Target, 30S ribosomal protein S20 from an Acidobacteriota bacterium: MSTKATRRIKELYYDTTKSSIEKDLREAIELFKTLQDEPDRESVAIYMDGLSQMRSEWRIEKARVREKAGRASLKEQPARPQKRKRRLRNK

Starting nanobody: QVQLQESGGGLVQAGGSLRLSCTTSGLTSLIIAVSWFRQAPGEEREFVGAIYKVEGFTDYADSVKGRFTISRDNAKNTFYLQMNSLKTEDTAVYYCAAKARLSPGSLEYVYYWGQGTQVTVSS

In silico complex, binder last:
């Protein structure tokens, strides 16, 4: 019955990347909604779950990288030079 | 592996309501869908409905659409079957079943079944 939609969902599963996952899962969800009976939905449920898991994992990874970069940036700010007036002969 | 336990069955008058629970345990992260089935004496097991982990999509058999609703509570690892406007023909043993990955990342799956709970609808 739904061979085109189920094939496309499987293609999206195998072809998705970190950069395309949000678009690919959105497309897969719309295709999944078009499936009219339980056997068709059952045949691709595992692929839908896989796409959803990849998005969740990649969102968590992106958030962790952003948080780490933010902390590193704040800690790496250079100290202000405040004793420059005494650099000659002040020892 | 995944274990399932149904509860909430009992005797109810026609027109009444009943809520069944399916509590899951074990490797519940492997579950991709939970389904409800029912079996009356002398009959084959019949699909009632399903809820999918992705986006919480639900499917229902025509005989129960509009009367039964499946939902989940992720914090409790529990799935519910809310049965409203019950009829005598809804009398059956109700089973929950989980479709679960064989292992993380696998495209192979297995079904796990509960032991069933009796629902009896009297007129």
């Amino acid at each position: 019955m739904s061979t085109k939609a189920t094939r496309r969902i499987k293609e999206l599963y195998y072809d998705t990347t970190k950069s395309s996952i949000e678009k690919d899962l959105r497309e897969a969800i719309e295709l999944f909604k078009t499936l009219q009976d339980e056997p068709d939905r059952e045949s691709v449920a595992i692929y839908m779950d896989g796409l959803s898991q990849m998005r969740s994992e990649w969102r968590i990874e992106k958030a962790r990288v952003r948080e780490k970069a933010g902390r590193a940036s704040l800690k790496e700010q250079p100290a202000r030079p405040q004793k420059r007036k005494r650099r000659l002969r002040n020892k | 592996q995944v274990q399932l336990q149904e509860s909430g069955g009992g005797l109810v008058q026609a027109g009444g309501s009943l809520r069944l629970s399916c509590t899951t345990s074990g490797l519940t992260s492997l579950i991709i869908a939970v389904s409800w089935f029912r079996q009356a004496p002398g009959e084959e097991r019949e699909f009632v409905g399903a809820i999918y982990k992705v986006e919480g999509f639900t499917d229902y058999a025509d005989s129960v659409k509009g009367r039964f609703t499946i939902s989940r509570d992720n914090a409790k690892n529990t799935f519910y079957l809310q049965m409203n406007s019950l009829k005598t023909e809804d009398t059956a043993v109700y089973y929950c079943a989980a479709k679960a990955r064989l292992s993380p990342g696998s495209l192979e799956y297995v079904y796990y079944w509960g032991q069933g709970t009796q629902v009896t609808v009297s007129s």

The site was a helical surface of the target, where the nonpolar Ile29, Phe32, Ala45, Ile46 and Met48 lay among the charged Glu38, Arg41, Glu42, Asp49 and Arg55. The nanobody met it mainly through CDR2 and CDR3, with help from CDR1 and the framework. Residues are numbered sequentially along each chain, not by an antibody scheme. All structures and binding outcomes here are computational estimates, and none has been measured.

The first variant combined I32M in CDR1 with R101I in CDR3 and was predicted to diminish binding sharply. Ile32 had rested against the target's Ala45, Ile46 and Asp49, while Arg101 gripped the side chain and backbone of Ile46 and formed a salt bridge with Asp49. Isoleucine can make neither of arginine's polar bonds, but the variant had no reliable pose and either change could have been responsible.

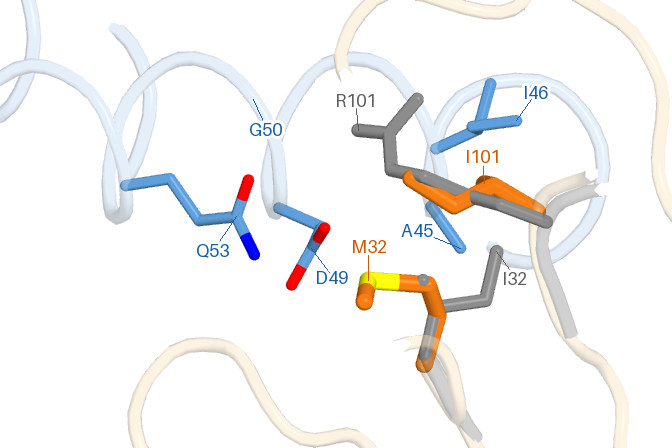
R101I and I32M on the earlier pose, near Ala45, Ile46 and Asp49, with old side chains gray, new ones orange and target residues blue. The close-ups each come from a single predicted structure, whose polar contacts are dashed; some don't hold up in repeat predictions, and the text doesn't count them.

With Y52I in CDR2 and S106F in CDR3, predicted affinity was far lower. Tyr52 had lain against the target's Phe32, Arg41 and Ala45, whereas Ser106 only grazed Ile46. No convincing complex emerged, perhaps because a branched side chain could not replace the flat ring, though the added bulk at 106 may also have mattered.

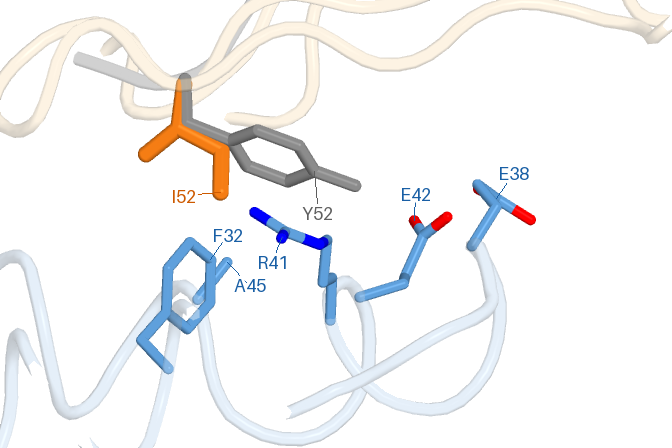
Y52I on the earlier pose, near the target's Phe32, Arg41 and Ala45.

Y109N and Y111G, both in CDR3, left predicted binding about the same. Asn109 scarcely reached the target's Ile46, which the tyrosine had leaned on, and Gly111 gave up a hydrogen bond to Glu42. The pose shifted, but neither ring seemed essential, and the starting sequence remained the working design.

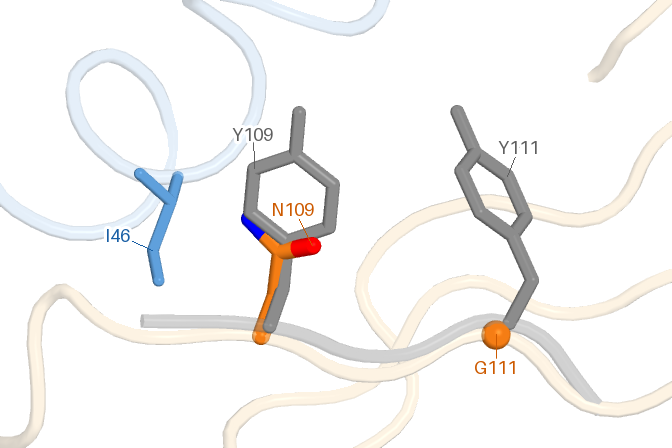
Y109N and Y111G near the target's Ile46, with the old binder overlaid on the new pose.

Pairing V54I in CDR2 with R101H also made little difference to predicted affinity. In a shifted pose, the larger Ile54 kept valine's contact with the target's Met48 and added Ile29 and Phe32. His101 lost the bond to the Ile46 backbone but still touched that residue, and it held Asp49 by a hydrogen bond instead of a salt bridge. Gains and losses may have cancelled, and neither change was kept.

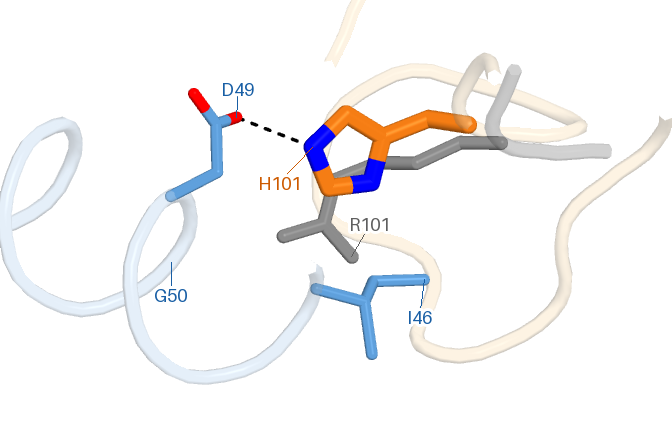
R101H beside the target's Ile46, Asp49 and Gly50.

The variant carrying Y52L and, in CDR3, K99R was a much poorer predicted binder. Lys99 had formed a salt bridge with the target's Glu42 and bonded to its backbone. Arginine preserved the charge, yet the complex could not be placed with confidence. Losing the ring at 52 was again a plausible cause, though not an isolated one.

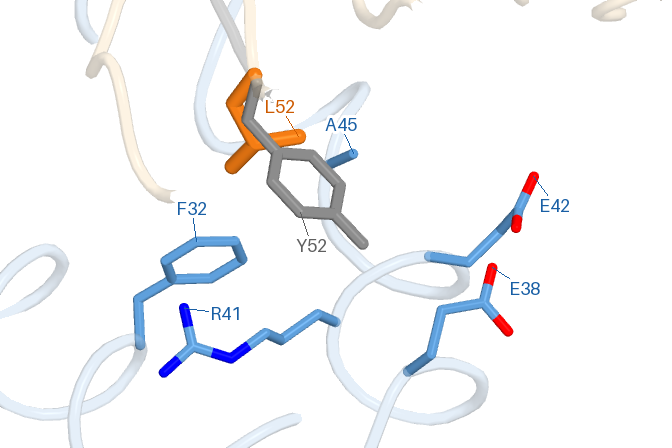
Y52L on the earlier pose, near the target's Phe32, Arg41 and Ala45.

K53R in CDR2, together with K99H, was predicted to boost binding. Arg53 maintained lysine's salt bridge to the target's Asp49, and His99 stayed against Glu42 with a hydrogen bond but no salt bridge. Arginine's broad guanidinium group may suit the carboxylate better, although the contacts did not show which change helped. Both entered the working design.

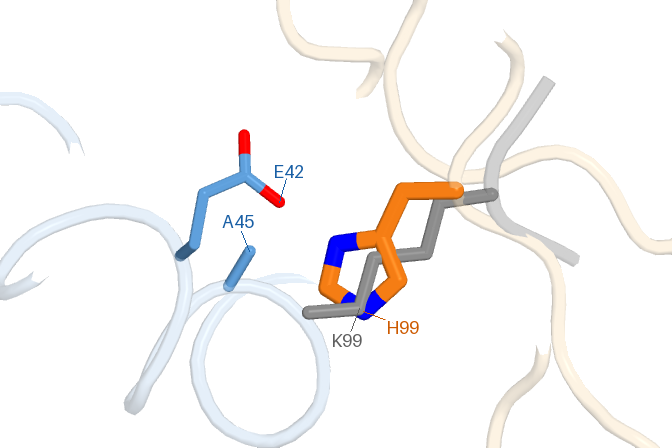
K99H beside the target's Glu42 and Ala45.

Predicted affinity fell steeply with S35D in CDR1 and R101K. Ser35 had only brushed the target's Glu42, and aspartate put a negative charge close to that acid. Lys101 lost the backbone bond to Ile46 but retained the packing and the Asp49 salt bridge, and gained a hydrogen bond to Gln53. Repulsion at 35 therefore seemed the likelier problem.

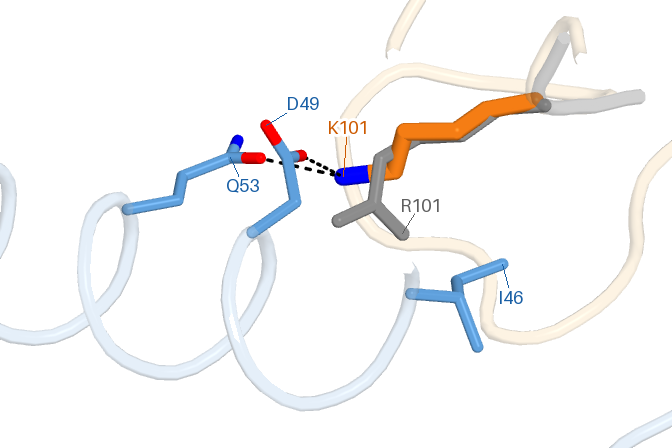
R101K near the target's Ile46, Asp49 and Gln53, with the old binder overlaid on the new pose.

R101S alone gave a far poorer predicted binder, with no dependable pose. Serine is uncharged and probably too short both to cover the target's Ile46 and to reach Asp49. As a single change, it showed directly how much the modelled interface relied on this position.

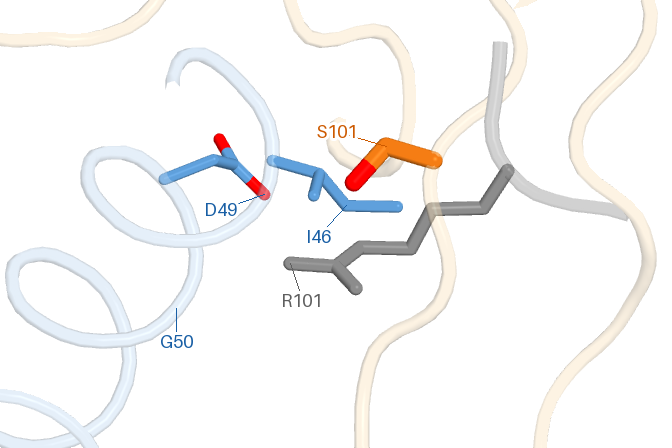
R101S on the earlier pose, near the target's Ile46, Asp49 and Gly50.

F57L in CDR2 raised predicted affinity. Phenylalanine had contacted the target's Phe32 and Lys33, whereas leucine sat against Ile29 and Phe32. Trading a charged neighbour for an aliphatic one presumably gave a better hydrophobic fit, even though the binder's Tyr52 lost touch with Arg41. Leu57 was carried forward.

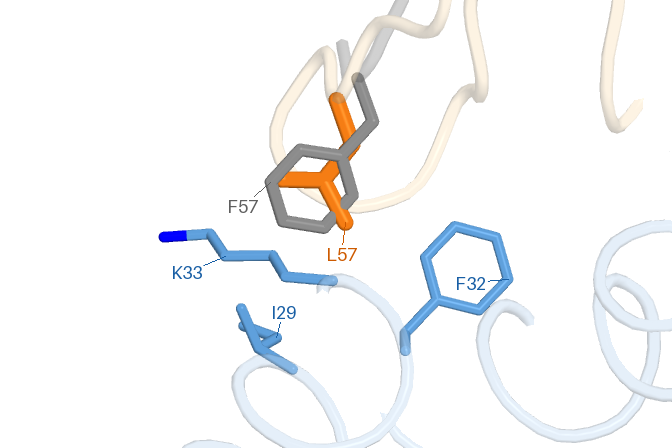
F57L among the target's Ile29, Phe32 and Lys33.

Combining I32R with L107A in CDR3 was predicted to diminish binding severely, and no credible pose was found. Leu107 had nestled against the target's Tyr13, Ile46 and Tyr47, a patch that alanine could hardly fill. Arginine at 32 meanwhile brought a long, charged group to a place partly lined by Ala45 and Ile46. Either could have undone the fit.

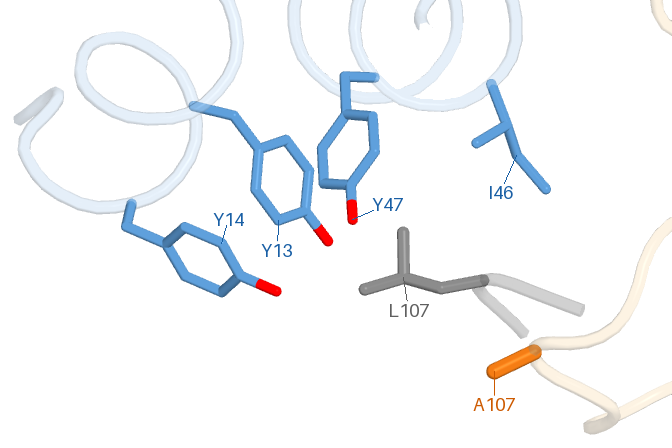
L107A on the earlier pose, near the target's Tyr13, Ile46 and Tyr47.

V54I with R101Y produced much lower predicted affinity and an unresolved binding mode. Val54 had been touching the target's Met48 and Ser52. Since isoleucine had been accommodated there earlier, suspicion fell on Tyr101, whose bulky neutral ring could not reproduce the salt bridge to Asp49.

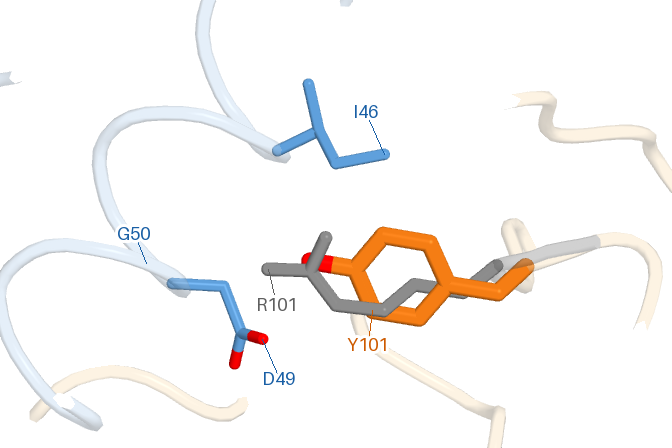
R101Y on the earlier pose, near the target's Ile46, Asp49 and Gly50.

Y52A and D59N, both in CDR2, made a far poorer predicted binder that lacked a trustworthy pose. Alanine removed the ring that had covered the target's Phe32 and Ala45, and asparagine removed the charge that had paired with Arg41. This variant could not separate the two effects.

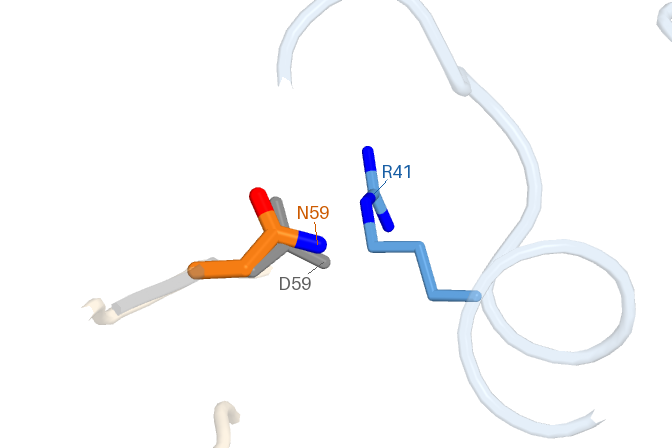
D59N on the earlier pose, beside the target's Arg41.

The CDR3 changes E108D and Y111R had no appreciable effect on predicted binding. Either acid at 108 merely skimmed the target's Ile46. Arg111 replaced tyrosine's packing and hydrogen bond at Glu42 with salt bridges to Glu38 and Glu42. The charges matched, but the cost of stripping water from them may have offset the gain, and the working design stood.

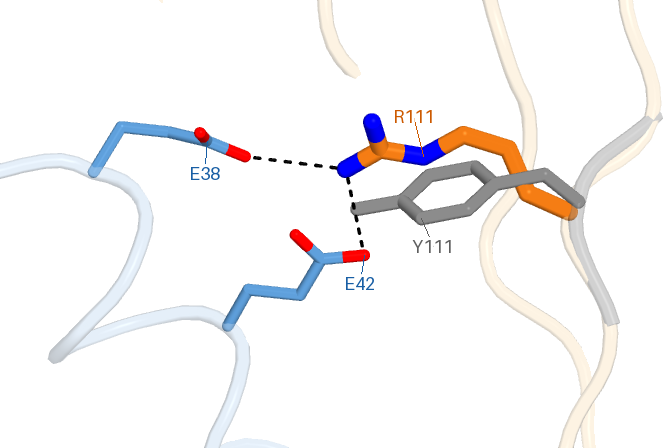
Y111R beside the target's Glu38 and Glu42.

R53K with S106L lowered predicted affinity. Lys53 still paired with the target's Asp49, and Leu106 made as little of Ile46 as serine had. Elsewhere Tyr52 regained Arg41, but Val54 lost the target's Ser52 and Leu57 lost Ile29. Looser CDR2 packing might explain the decline, which fitted a preference for arginine at 53 without proving it.

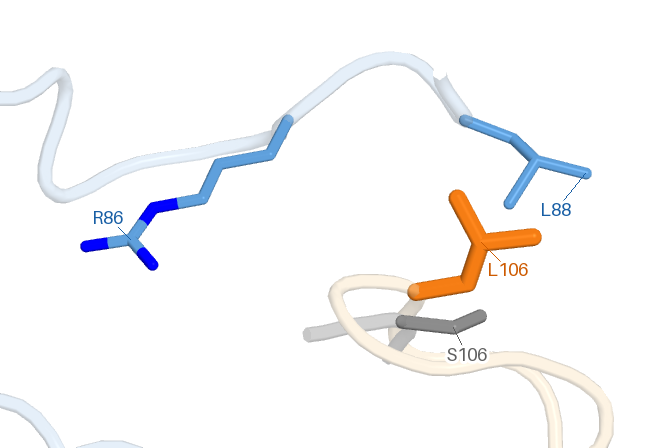
S106L near the target's Arg86 and Leu88, with the old binder overlaid on the new pose.

Introducing I32Y and L107F was predicted to diminish binding greatly. Both put aromatic rings where aliphatic side chains had fitted around the target's Ile46. Crowding was a reasonable guess, but with no well-defined complex it could not be pinned on either position.

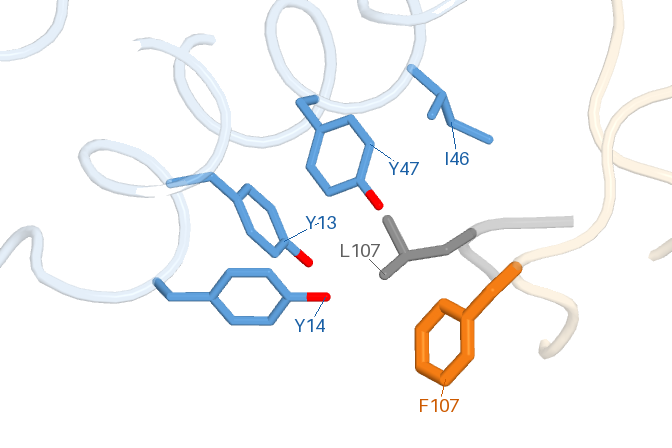
L107F on the earlier pose, near the target's Tyr13, Ile46 and Tyr47.

For Y52I with R53M, predicted affinity was far lower and the pose was uncertain. The ring against the target's Phe32 and Ala45 was gone, as was the positive charge that 53 had offered Asp49. Methionine has a long side chain but cannot form a salt bridge, so both losses may have counted.

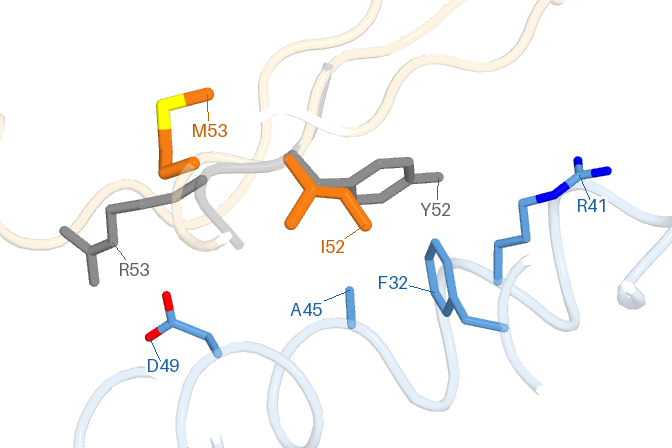
Y52I and R53M on the earlier pose, near the target's Phe32, Ala45 and Asp49.

D59N with H99L yielded a better predicted binder. Asn59 stayed against the target's Arg41, exchanging the salt bridge for a hydrogen bond. His99 had by then been only marginally in contact with Glu42 and Ala45, and leucine was no different. The pose shifted and Tyr111 lost its hydrogen bond to Glu42, so the contacts did not explain the gain. Both changes joined the working design, and the tolerance of Asn59 pointed to Y52A as the trouble in their earlier pairing.

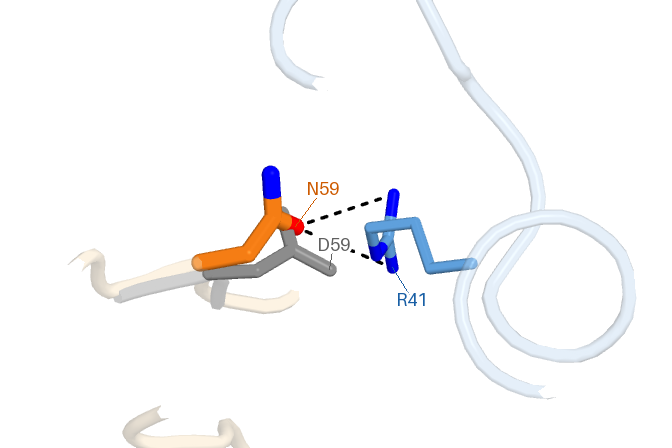
D59N beside the target's Arg41.

R101K and Y111I left predicted affinity essentially unchanged. Lys101 kept the target's Ile46 and the Asp49 salt bridge, dispensing with the backbone bond. Tyr111 had been bonding to Glu38 and resting on Glu42; isoleucine only brushed Glu42 and Asn90, while the binder's Tyr109 picked up a hydrogen bond to Glu42. Neither change was adopted, but the result strengthened the case against S35D in the earlier Lys101 variant.

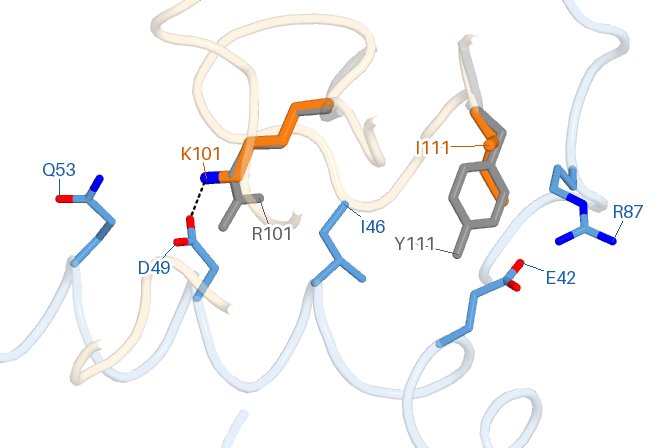
R101K and Y111I near the target's Glu42, Ile46 and Asp49, with the old binder overlaid on the new pose.

Y52F by itself was neutral for predicted binding and was not retained. Phenylalanine covered the target's Phe32 and Ala45 just as tyrosine had. The hydroxyl thus appeared dispensable, while the results with isoleucine, leucine and alanine, each accompanied by another change, suggested that the ring mattered.

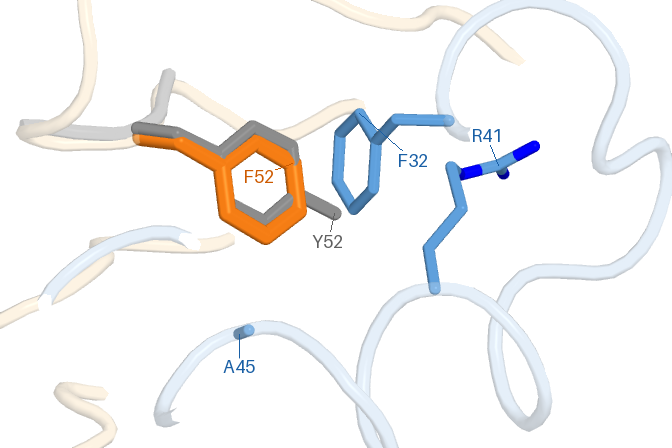
Y52F near the target's Phe32, Arg41 and Ala45.

The best design carried K53R, F57L, D59N and K99L. It had a confidently modelled interface and was a far better predicted binder than the starting nanobody.

Final sequence: QVQLQESGGGLVQAGGSLRLSCTTSGLTSLIIAVSWFRQAPGEEREFVGAIYRVEGLTNYADSVKGRFTISRDNAKNTFYLQMNSLKTEDTAVYYCAALARLSPGSLEYVYYWGQGTQVTVSS

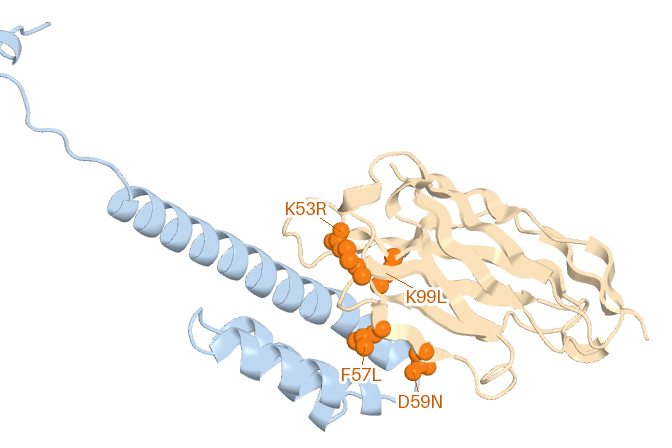
The final complex, with the target pale blue, the binder pale orange and the side chains that differ from the start as orange spheres.

For this target, the predictions favor a binder that covers the nonpolar helix surface while satisfying Asp49. Binder position 101 needs to reach both Ile46 and Asp49: arginine served, lysine and histidine were tolerated alongside other changes, and serine was not. Position 53 appears to want a positive charge, probably arginine. Against the target's Phe32, the models favor an aromatic ring at 52 and leucine at 57, which also reaches Ile29. Ile32 and Leu107 are best left around the target's Ile46, though they were only ever changed in pairs. Salt bridges to Arg41 and Glu42 seem unnecessary, since Asn59 and Leu99 did well together, and positions 108, 109 and 111 look permissive. The things to avoid are an acid at 35 next to Glu42, loss of the ring at 52, and a short or largely nonpolar side chain at 101.